# Fitting a nanobody to a HicB-like antitoxin

An acidic helix poses an awkward problem for a binder. Its carboxylates are comfortable in water and costly to bury without polar partners, while the alanine and valine side chains beside them offer only small patches of hydrophobic surface. Such a helix, flanked by a strand and loops, is the site on our target, a HicB-like antitoxin domain-containing protein from a toxin-antitoxin system.

Target sequence: MVYPAILEPNGVGGYTARFSDVPEAITEGATREEALANAADALEVALLGRMKDGQDIPPASKGETLVAIPAQAAAKLAFYQAFRASGLSRAALARKIDRDEAEVRRMLDPYHATKLINLDEAMHALGMRLVVSSEVA

Starting nanobody (VHH): DVQLVESGGGLVQPGGSLRLSCVASGFTFRYYLMGWVRQAPGKGLEWVSEILLRGYAKYADSVKGRFAISRDNAKNTLYLQMNRLKPEDTAVYYCARGEYPGFKIDYAGQGTQVTVSS

The predicted pose of the binder on its target:
């Protein structure tokens, strides 16, 4: 899960970083590298905040300066998007994966550390596959 | 239960330094936006600083360059290093957990008193 960042000089030797897709994620840094690291931090907290509030996760625009969020957050957000797209209730998903509704509620909590194997099981129940890949940084 | 326990306040002369600590429990500290707010005598709450999950920090203009917020996610601890303290910094300082954006506080500690006086 990656979003294009816009880096602009801040007029004092550093940079501002922002995302047109996630406008609440605005940061600064003294170098390009610092500004991008701070942007990744802000992007993660902004997207998890949207999940917490039951909001849509915006699609990423095309761009050259791509910023990734950590894999655990990306997996949680992928599950959240698949769940919203399914139209299922929490109770219905709980029945499909043979778990109680409280566990599904925890999986939908961006601030709960859900095990990857449990996210993968839930994704399969939603008719989805969780795919992980790597690329040059 | 969520608990935030501040320490490190005290009486200090103008120009001095203090380091505040806040030990957190009852939640997964590393996933939360944390910060410091303060209340001077007879005044409302003032946002001082906040820090995102991996260290991006923001500061009120009145403290920028003098205060440094940090966090140790392994120890569930938030810090505020306060340098070049001024009488205007006299307040009760509260460790707070908040929501992004805008740092909407959902939990705060009991506070620690900082007094800057000659």
């Amino acid at each position: 899960m990656v979003y294009p960042a816009i880096l602009e000089p801040n007029g004092v030797g550093g940079y501002t970083a922002r995302f047109s897709d996630v406008p609440e994620a605005i940061t600064e840094g003294a170098t390009r590298e610092e500004a991008l690291a701070n942007a990744a931090d802000a992007l993660e907290v902004a997207l998890l905040g949207r999940m917490k509030d039951g909001q849509d996760i915006p699609p990423a625009s095309k761009g050259e300066t791509l910023v990734a969020i950590p894999a655990q957050a990306a997996a949680k957000l992928a599950f959240y998007q698949a769940f919203r797209a399914s139209g299922l209730s929490r109770a219905a998903l709980a029945r499909k994966i043979d778990r109680d509704e409280a566990e599904v509620r925890r999986m939908l909590d961006p601030y709960h550390a859900t095990k990857l194997i449990n996210l993968d099981e839930a994704m399969h129940a939603l008719g989805m596959r969780l795919v992980v890949s790597s690329e040059v940084a | 239960d969520v608990q935030l326990v501040e320490s490190g306040g005290g009486l200090v002369q103008p120009g001095g330094s203090l380091r505040l600590s806040c030990v957190a429990s009852g939640f997964t500290f590393r996933y939360y936006l944390m910060g410091w707010v303060r209340q001077a005598p007879g005044k409302g709450l003032e946002w001082v600083s906040e820090i995102l999950l991996r260290g991006y920090a923001k500061y009120a203009d009145s403290v920028k360059g003098r205060f440094a917020i940090s966090r140790d996610n392994a120890k569930n601890t938030l810090y505020l290093q306060m340098n070049r303290l001024k009488p205007e910094d006299t307040a009760v300082y509260y460790c707070a957990r908040g929501e992004y954006p805008g740092f909407k506080i959902d939990y705060a500690g009991q506070g620690t008193q900082v007094t800057v006086s000659s």

The structures and binding effects described here all come from computation, and none has been measured. Each round alters the parent sequence, meaning the best design so far. Residues are numbered sequentially along each chain rather than by an antibody scheme, and CDR1 to CDR3 are the nanobody's binding loops.

## Round 1: T28→W

Replacing T28 in the binder's CDR1 with tryptophan is predicted to weaken binding. The threonine only grazes target Y111, and with tryptophan there the nanobody cannot be placed reliably. The large indole may be hard to accommodate at this edge, though no dependable contacts show why. T28 stays.

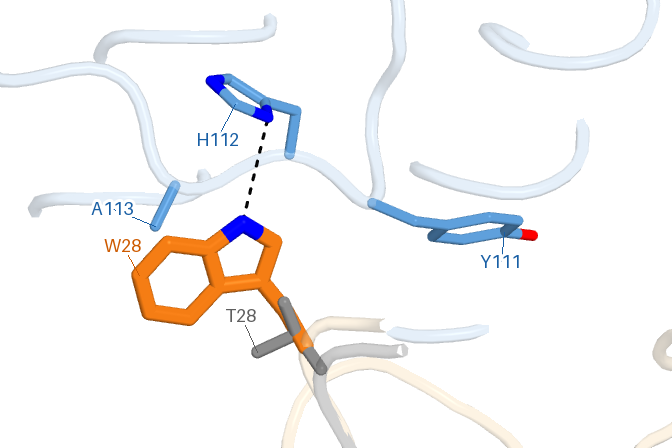
T28→W near target Y111, H112 and A113, with the old side chain in gray, the new one in orange and target residues in blue. Only one of the repeated predictions is pictured each time, with dashes for its possible hydrogen bonds; some don't hold up in repeat predictions, and the text doesn't count them.

## Round 2: L52→S

In CDR2, L52→S is predicted to destabilize the complex severely. The leucine rests against D41 and A42 on the target helix, whereas the serine variant has no well-defined binding position. A small polar side chain probably cannot supply the same hydrophobic cover, and the parent sequence is unchanged.

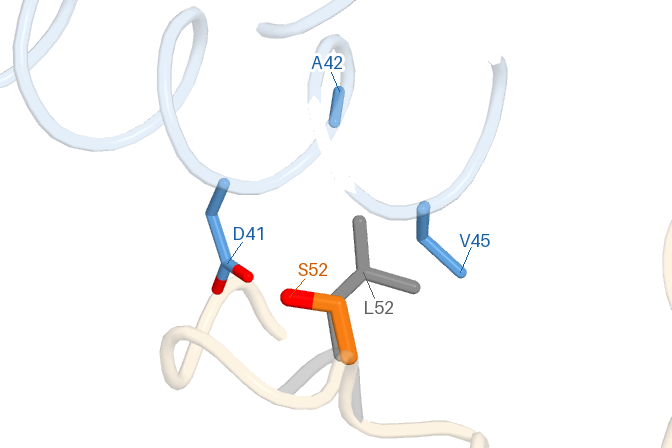
L52→S laid onto the parent's pose, beside target D41, A42 and V45.

## Round 3: L53→F

The neighbouring replacement, L53→F, is predicted to strengthen binding. Like leucine, phenylalanine lies against target E44 and V45 while its backbone hydrogen bonds to target D41. The differences appear elsewhere: binder R30 gains a salt bridge to target E44, and binder L33 meets target V45. Meanwhile, binder Y31 and Y100 lose touch with target A113 and A46, respectively.

The broader ring may cover the helix better and help CDR1 settle against it. F53 is carried forward.

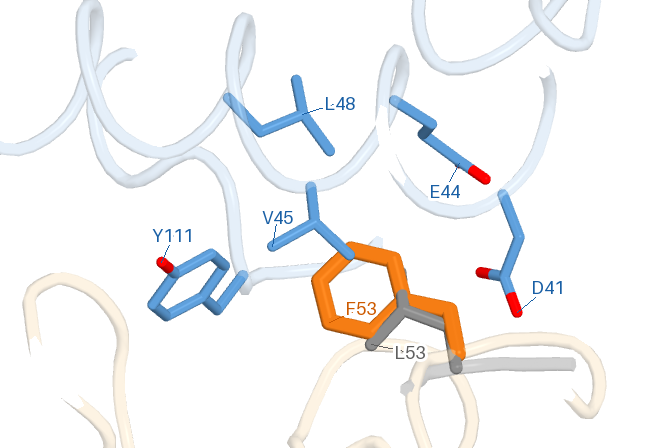
L53→F with target D41, E44, V45, L48 and Y111.

## Round 4: P101→H

P101→H, in CDR3, is predicted to be neutral. In the parent sequence the proline has no consistent partner, while histidine touches and hydrogen bonds to target D53. Binder Y100 also bonds to that aspartate and meets target K52, but leaves target V45, and binder Y32 loses target Y111. The gains and losses plausibly cancel, so P101 stays.

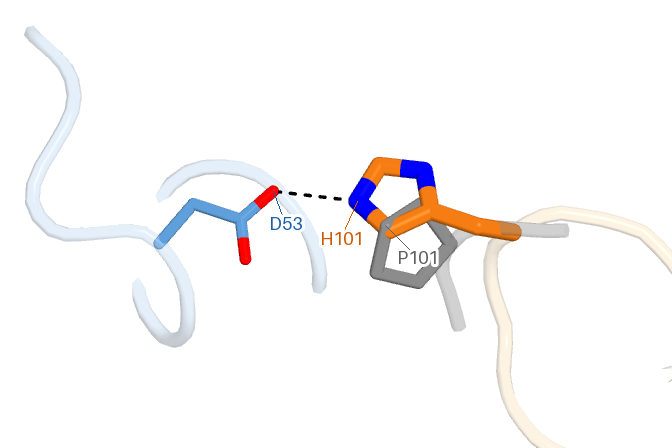
P101→H beside target D53.

## Round 5: L52→I

With L52→I in CDR2, the nanobody is expected to be a much weaker binder. Leucine now contacts target D41, A42 and V45, but isoleucine keeps no steady contact, and the binder shifts. Its F53 moves from target E44 toward A42 and loses the backbone bond to target D41. New hydrogen bonds, from binder Y31 to target E44 and from the binder's R54 backbone to target T27, apparently do not compensate.

Isoleucine is the same size as leucine but branches closer to the backbone, so shape is the likely problem. The replacement is dropped.

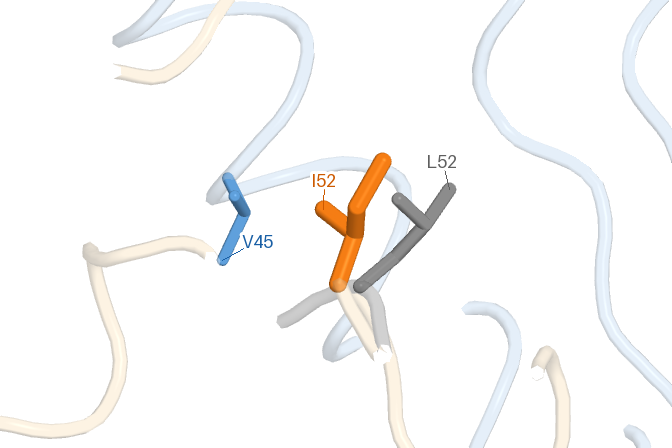
L52→I near target V45, with the old binder laid onto the new pose.

## Round 6: Y31→V

The CDR1 replacement Y31→V is predicted to be deleterious. Tyrosine spans L48 on the target helix and Y111 in a target loop, whereas valine reaches only Y111. The shorter side chain seems unable to bridge these surfaces, and Y31 is retained.

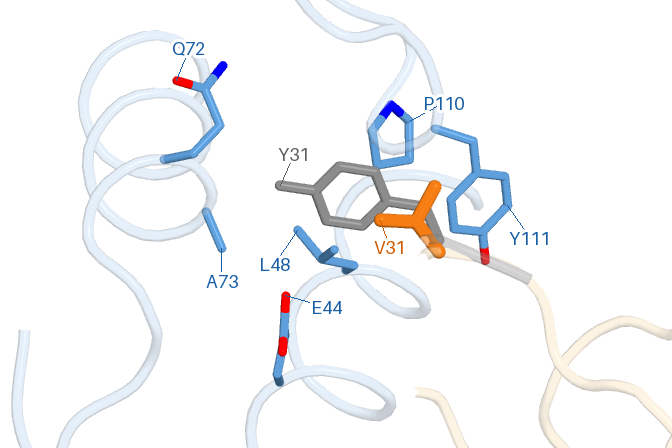
Y31→V among target E44, L48, Q72, P110 and Y111.

## Round 7: T28→L and R54→N

Together, T28→L in CDR1 and R54→N in CDR2 are predicted to weaken binding greatly. Binder T28 merely brushes target Y111 and A113, but binder R54 is deeply involved. It forms a salt bridge with target E44, hydrogen bonds to the target's A40 backbone, and lies along target A40, D41 and P70. Its own backbone also bonds to D41.

The variant yields no trustworthy arrangement. Losing arginine's reach and charge is a plausible cause, although the two effects cannot be separated. Neither replacement is kept.

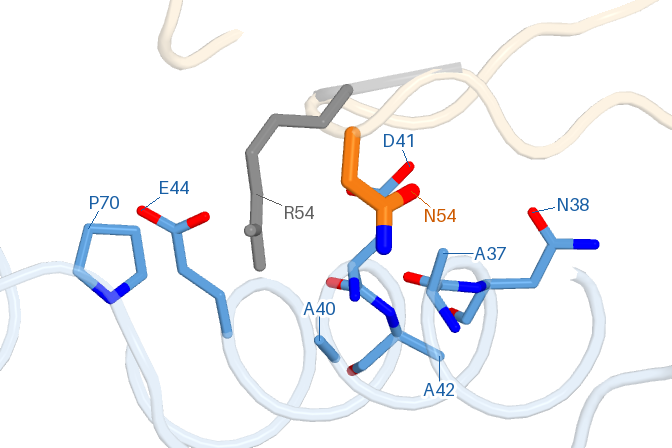
R54→N laid onto the parent's pose, near target A40, D41, E44 and P70.

## Round 8: L33→T and R54→E

Combining L33→T, at the end of CDR1, with R54→E is predicted to destabilize the complex greatly. The parent's L33 covers target V45 and its R54 pairs with target E44, while the variant's position is too uncertain to assign contacts. Glutamate would bring negative charge toward target D41 and E44, and threonine offers less hydrophobic surface. Either could contribute, and both are discarded.

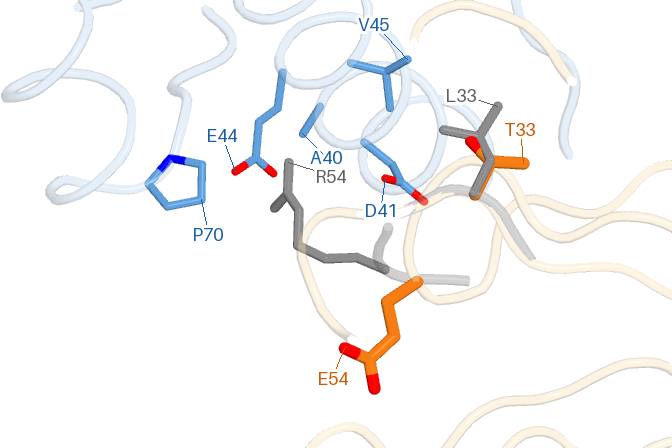
R54→E and L33→T laid onto the parent's pose, with target A40, D41, E44, V45 and P70.

## Round 9: Y56→L

In CDR2, Y56→L is predicted to be strongly deleterious. The tyrosine lies across T27 on the target's strand and N38 and D41 on its helix, and makes a backbone hydrogen bond to D41. With leucine, no convincing binding mode emerges. Hydrophobicity alone seems a poor substitute for the flat phenol ring, so Y56 remains.

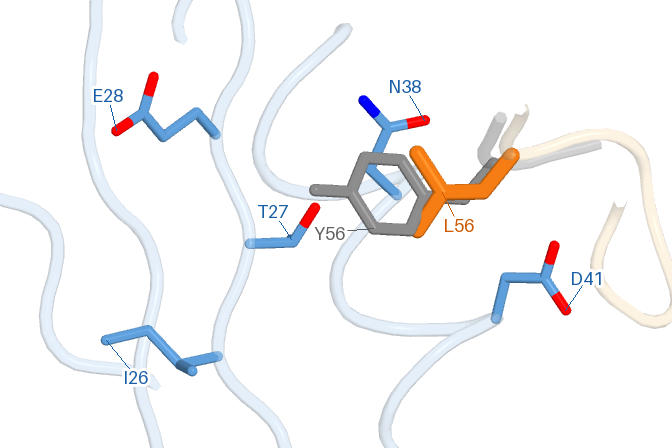
Y56→L beside target I26, T27, E28, N38 and D41.

## Round 10: L52→F

Placing phenylalanine at binder position 52 is predicted to stabilize the complex. Where leucine touches target D41, A42 and V45, the ring contacts just the nonpolar A42 and V45. Alongside the serine and isoleucine results, this suggests a preference for a sizeable hydrophobic group that does not branch next to the backbone. F52 joins F53 in the parent sequence.

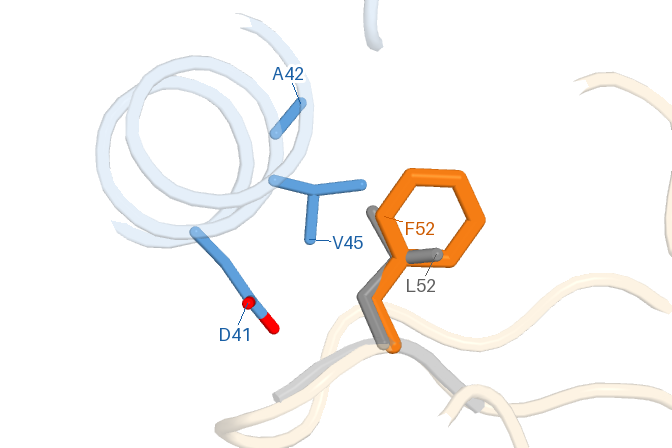
L52→F with target D41, A42 and V45.

## Round 11: Y56→S

The Y56→S variant is expected to be a far weaker binder. Tyrosine still rests on target T27, N38 and D41 in the parent, but serine leaves the nanobody without a reliable placement. A hydroxyl on such a short side chain probably cannot stand in for the ring's surface. The parent sequence keeps Y56.

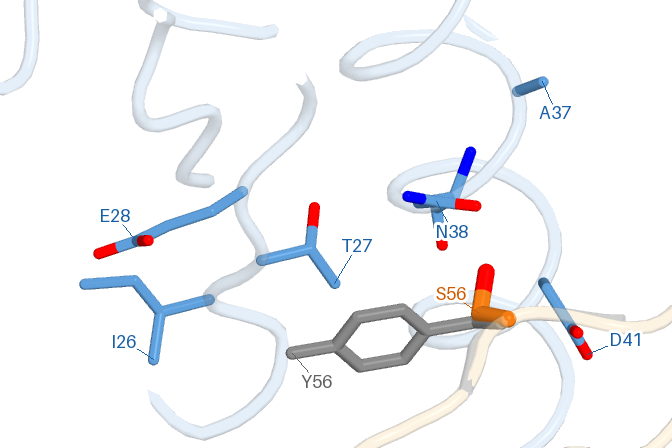
Y56→S laid onto the parent's pose, near target T27, E28, N38 and D41.

## Round 12: F53→I

Changing binder F53 to isoleucine is predicted to weaken binding sharply. Locally little differs, since both residues touch target E44 and V45 and bond through the backbone to target D41. In CDR1, however, R30 loses its salt bridge to target E44, Y31 leaves target L48, and L33 leaves target V45. As in round 3, the ring appears to support the neighbouring loop. F53 stays.

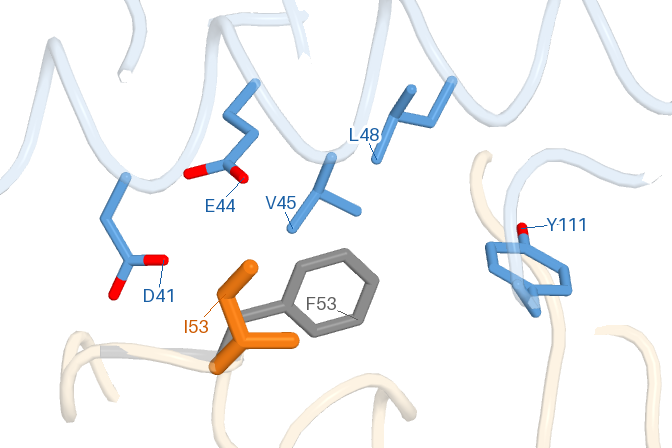
F53→I with target D41, E44, V45, L48 and Y111.

## Round 13: Y31→R and G55→R

Introducing Y31→R in CDR1 and G55→R in CDR2 is predicted to be highly deleterious. R31 trades tyrosine's packing against target L48 and Y111 for a salt bridge to target E44 and a hydrogen bond to target Q72. R55 keeps glycine's backbone bond to target D41, touches target A37 and bonds to target N38. Binder R30 switches from target E44 to Q72, and binder E99 meets target Y111.

Positive charge looks suited to an acidic site, but the new salt bridge may merely displace an existing one while aromatic packing is lost. Neither replacement can be blamed alone, and neither is kept.

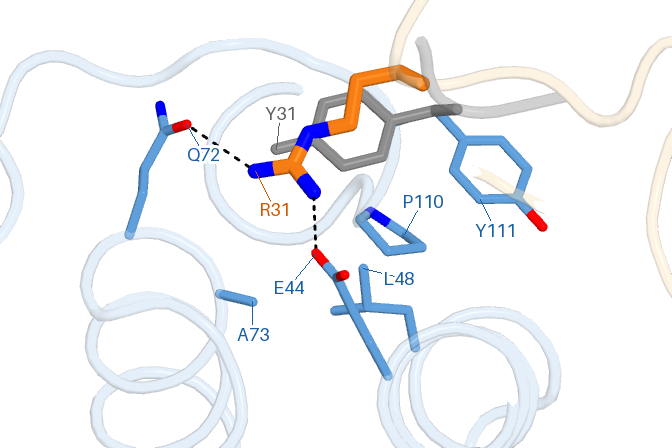
Y31→R among target E44, L48, Q72 and Y111.

## Round 14: R30→Y and G55→N

Introducing R30→Y in CDR1 and G55→N in CDR2 is predicted to be beneficial. In place of arginine's salt bridge, Y30 hydrogen bonds to target E44 and rests against it. N55 preserves the backbone bond to target D41 and adds hydrogen bonds to the target's N38 and A37 backbone.

An amide can both donate and accept hydrogen bonds, which may suit this polar stretch of helix, while tyrosine gives the glutamate both a donor and a packing surface. The credit belongs to the pair, and both enter the parent sequence.

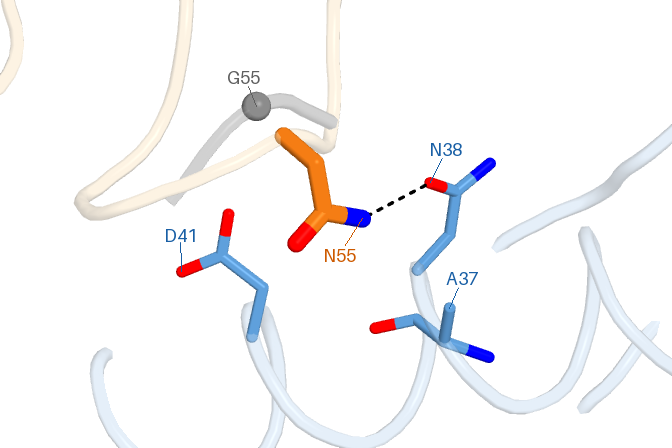
G55→N beside target A37, N38 and D41.

## Round 15: Y56→R

Arginine in place of binder Y56 is predicted to destabilize the complex severely. The tyrosine's contacts with target T27, N38 and D41 give way to an ill-defined arrangement, even though arginine could in principle pair with a nearby acid. Taken with leucine and serine, this points to a need for tyrosine's shape. Y56 is retained.

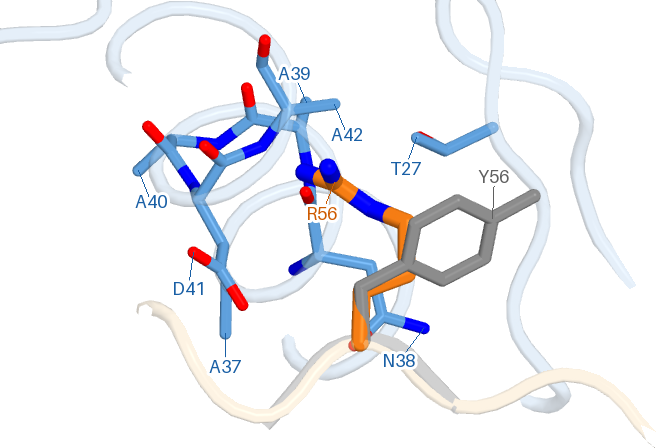
Y56→R laid onto the parent's pose, near target T27, A37, N38 and D41.

## Round 16: Y31→F

In CDR1, Y31→F is predicted to leave binding about the same. Phenylalanine touches target L48 and Y111 just as tyrosine does, suggesting that the ring does the work and the hydroxyl adds little. With no clear gain, the parent sequence keeps Y31.

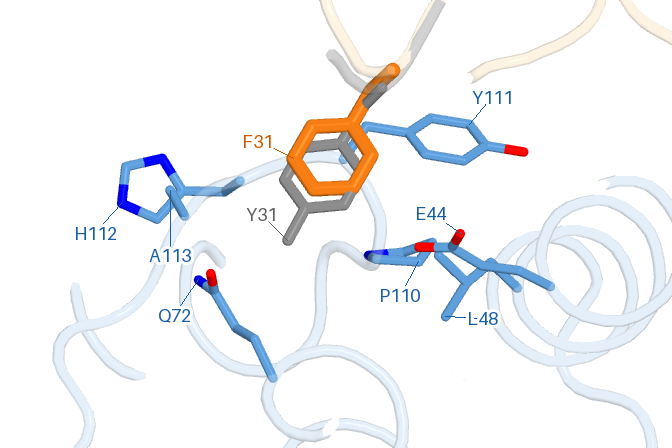
Y31→F among target E44, L48, Q72 and Y111.

## Round 17: Y30→I and Y31→W

A nanobody carrying both Y30→I and Y31→W is expected to be a much weaker binder. I30 loses tyrosine's hydrogen bond and packing with target E44 and finds no lasting partner. W31 keeps target L48 and Y111 and adds Q72, but binder R54 loses its bond to the target's A40 backbone. The missing tyrosine at 30, the bulkier ring at 31, or both may be responsible. The pair is dropped.

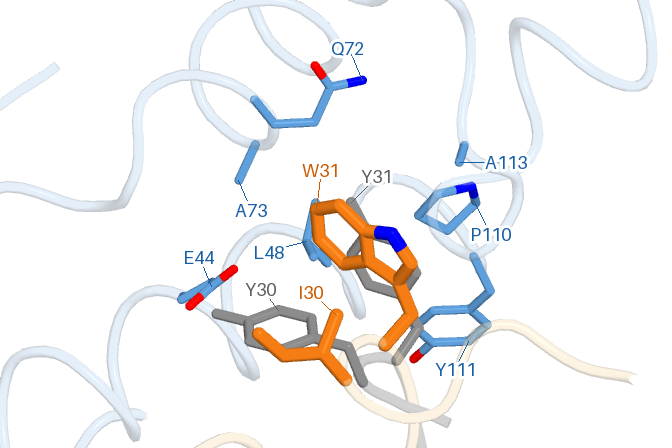
Y31→W and Y30→I near target E44, L48, Q72 and Y111.

## What this target wants from a binder

The best design overall is the one from round 14, carrying R30→Y, L52→F, L53→F and G55→N. It is expected to be a far stronger binder than the starting nanobody, and its interface is modelled with confidence.

Final sequence: DVQLVESGGGLVQPGGSLRLSCVASGFTFYYYLMGWVRQAPGKGLEWVSEIFFRNYAKYADSVKGRFAISRDNAKNTLYLQMNRLKPEDTAVYYCARGEYPGFKIDYAGQGTQVTVSS

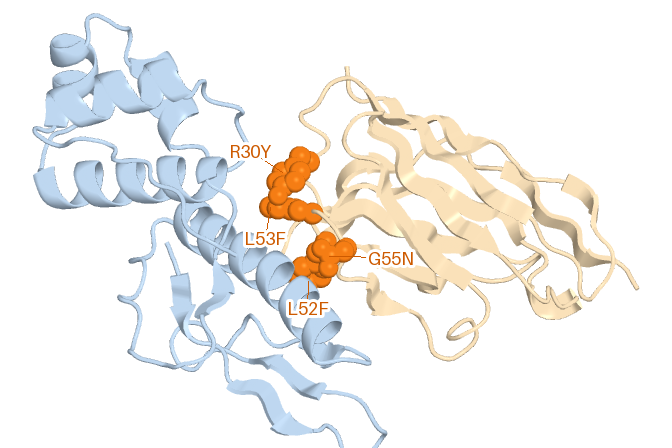
The whole final complex, with the target in pale blue, the binder in pale orange and side chains that differ from the start as orange spheres.

The predictions favor an interface built around CDR2, with the backbone of binder residues 53 to 56 hydrogen bonding to target D41. Phenylalanines at 52 and 53 cover target A42, E44 and V45, with binder L33 and Y100 also gathering around that valine. Tyrosine is preferred at 56, across the target's strand and helix. A long, positive side chain at 54 appears well matched to target E44, although R54 is never replaced alone.

In CDR1, the predictions favor tyrosine or phenylalanine at 31 to span target L48 and Y111. Tyrosine at 30 and asparagine at 55 are favored as a pair, supplying neutral hydrogen-bonding partners along the helix.

They disfavor isoleucine at 52 or 53, serine at 52, valine at 31, tryptophan at 28, and leucine, serine or arginine at 56. Extra positive charge is no guarantee of stronger predicted binding, even on this acidic surface. The favored pattern is aromatic cover for the helix, with well-placed partners for its carboxylates.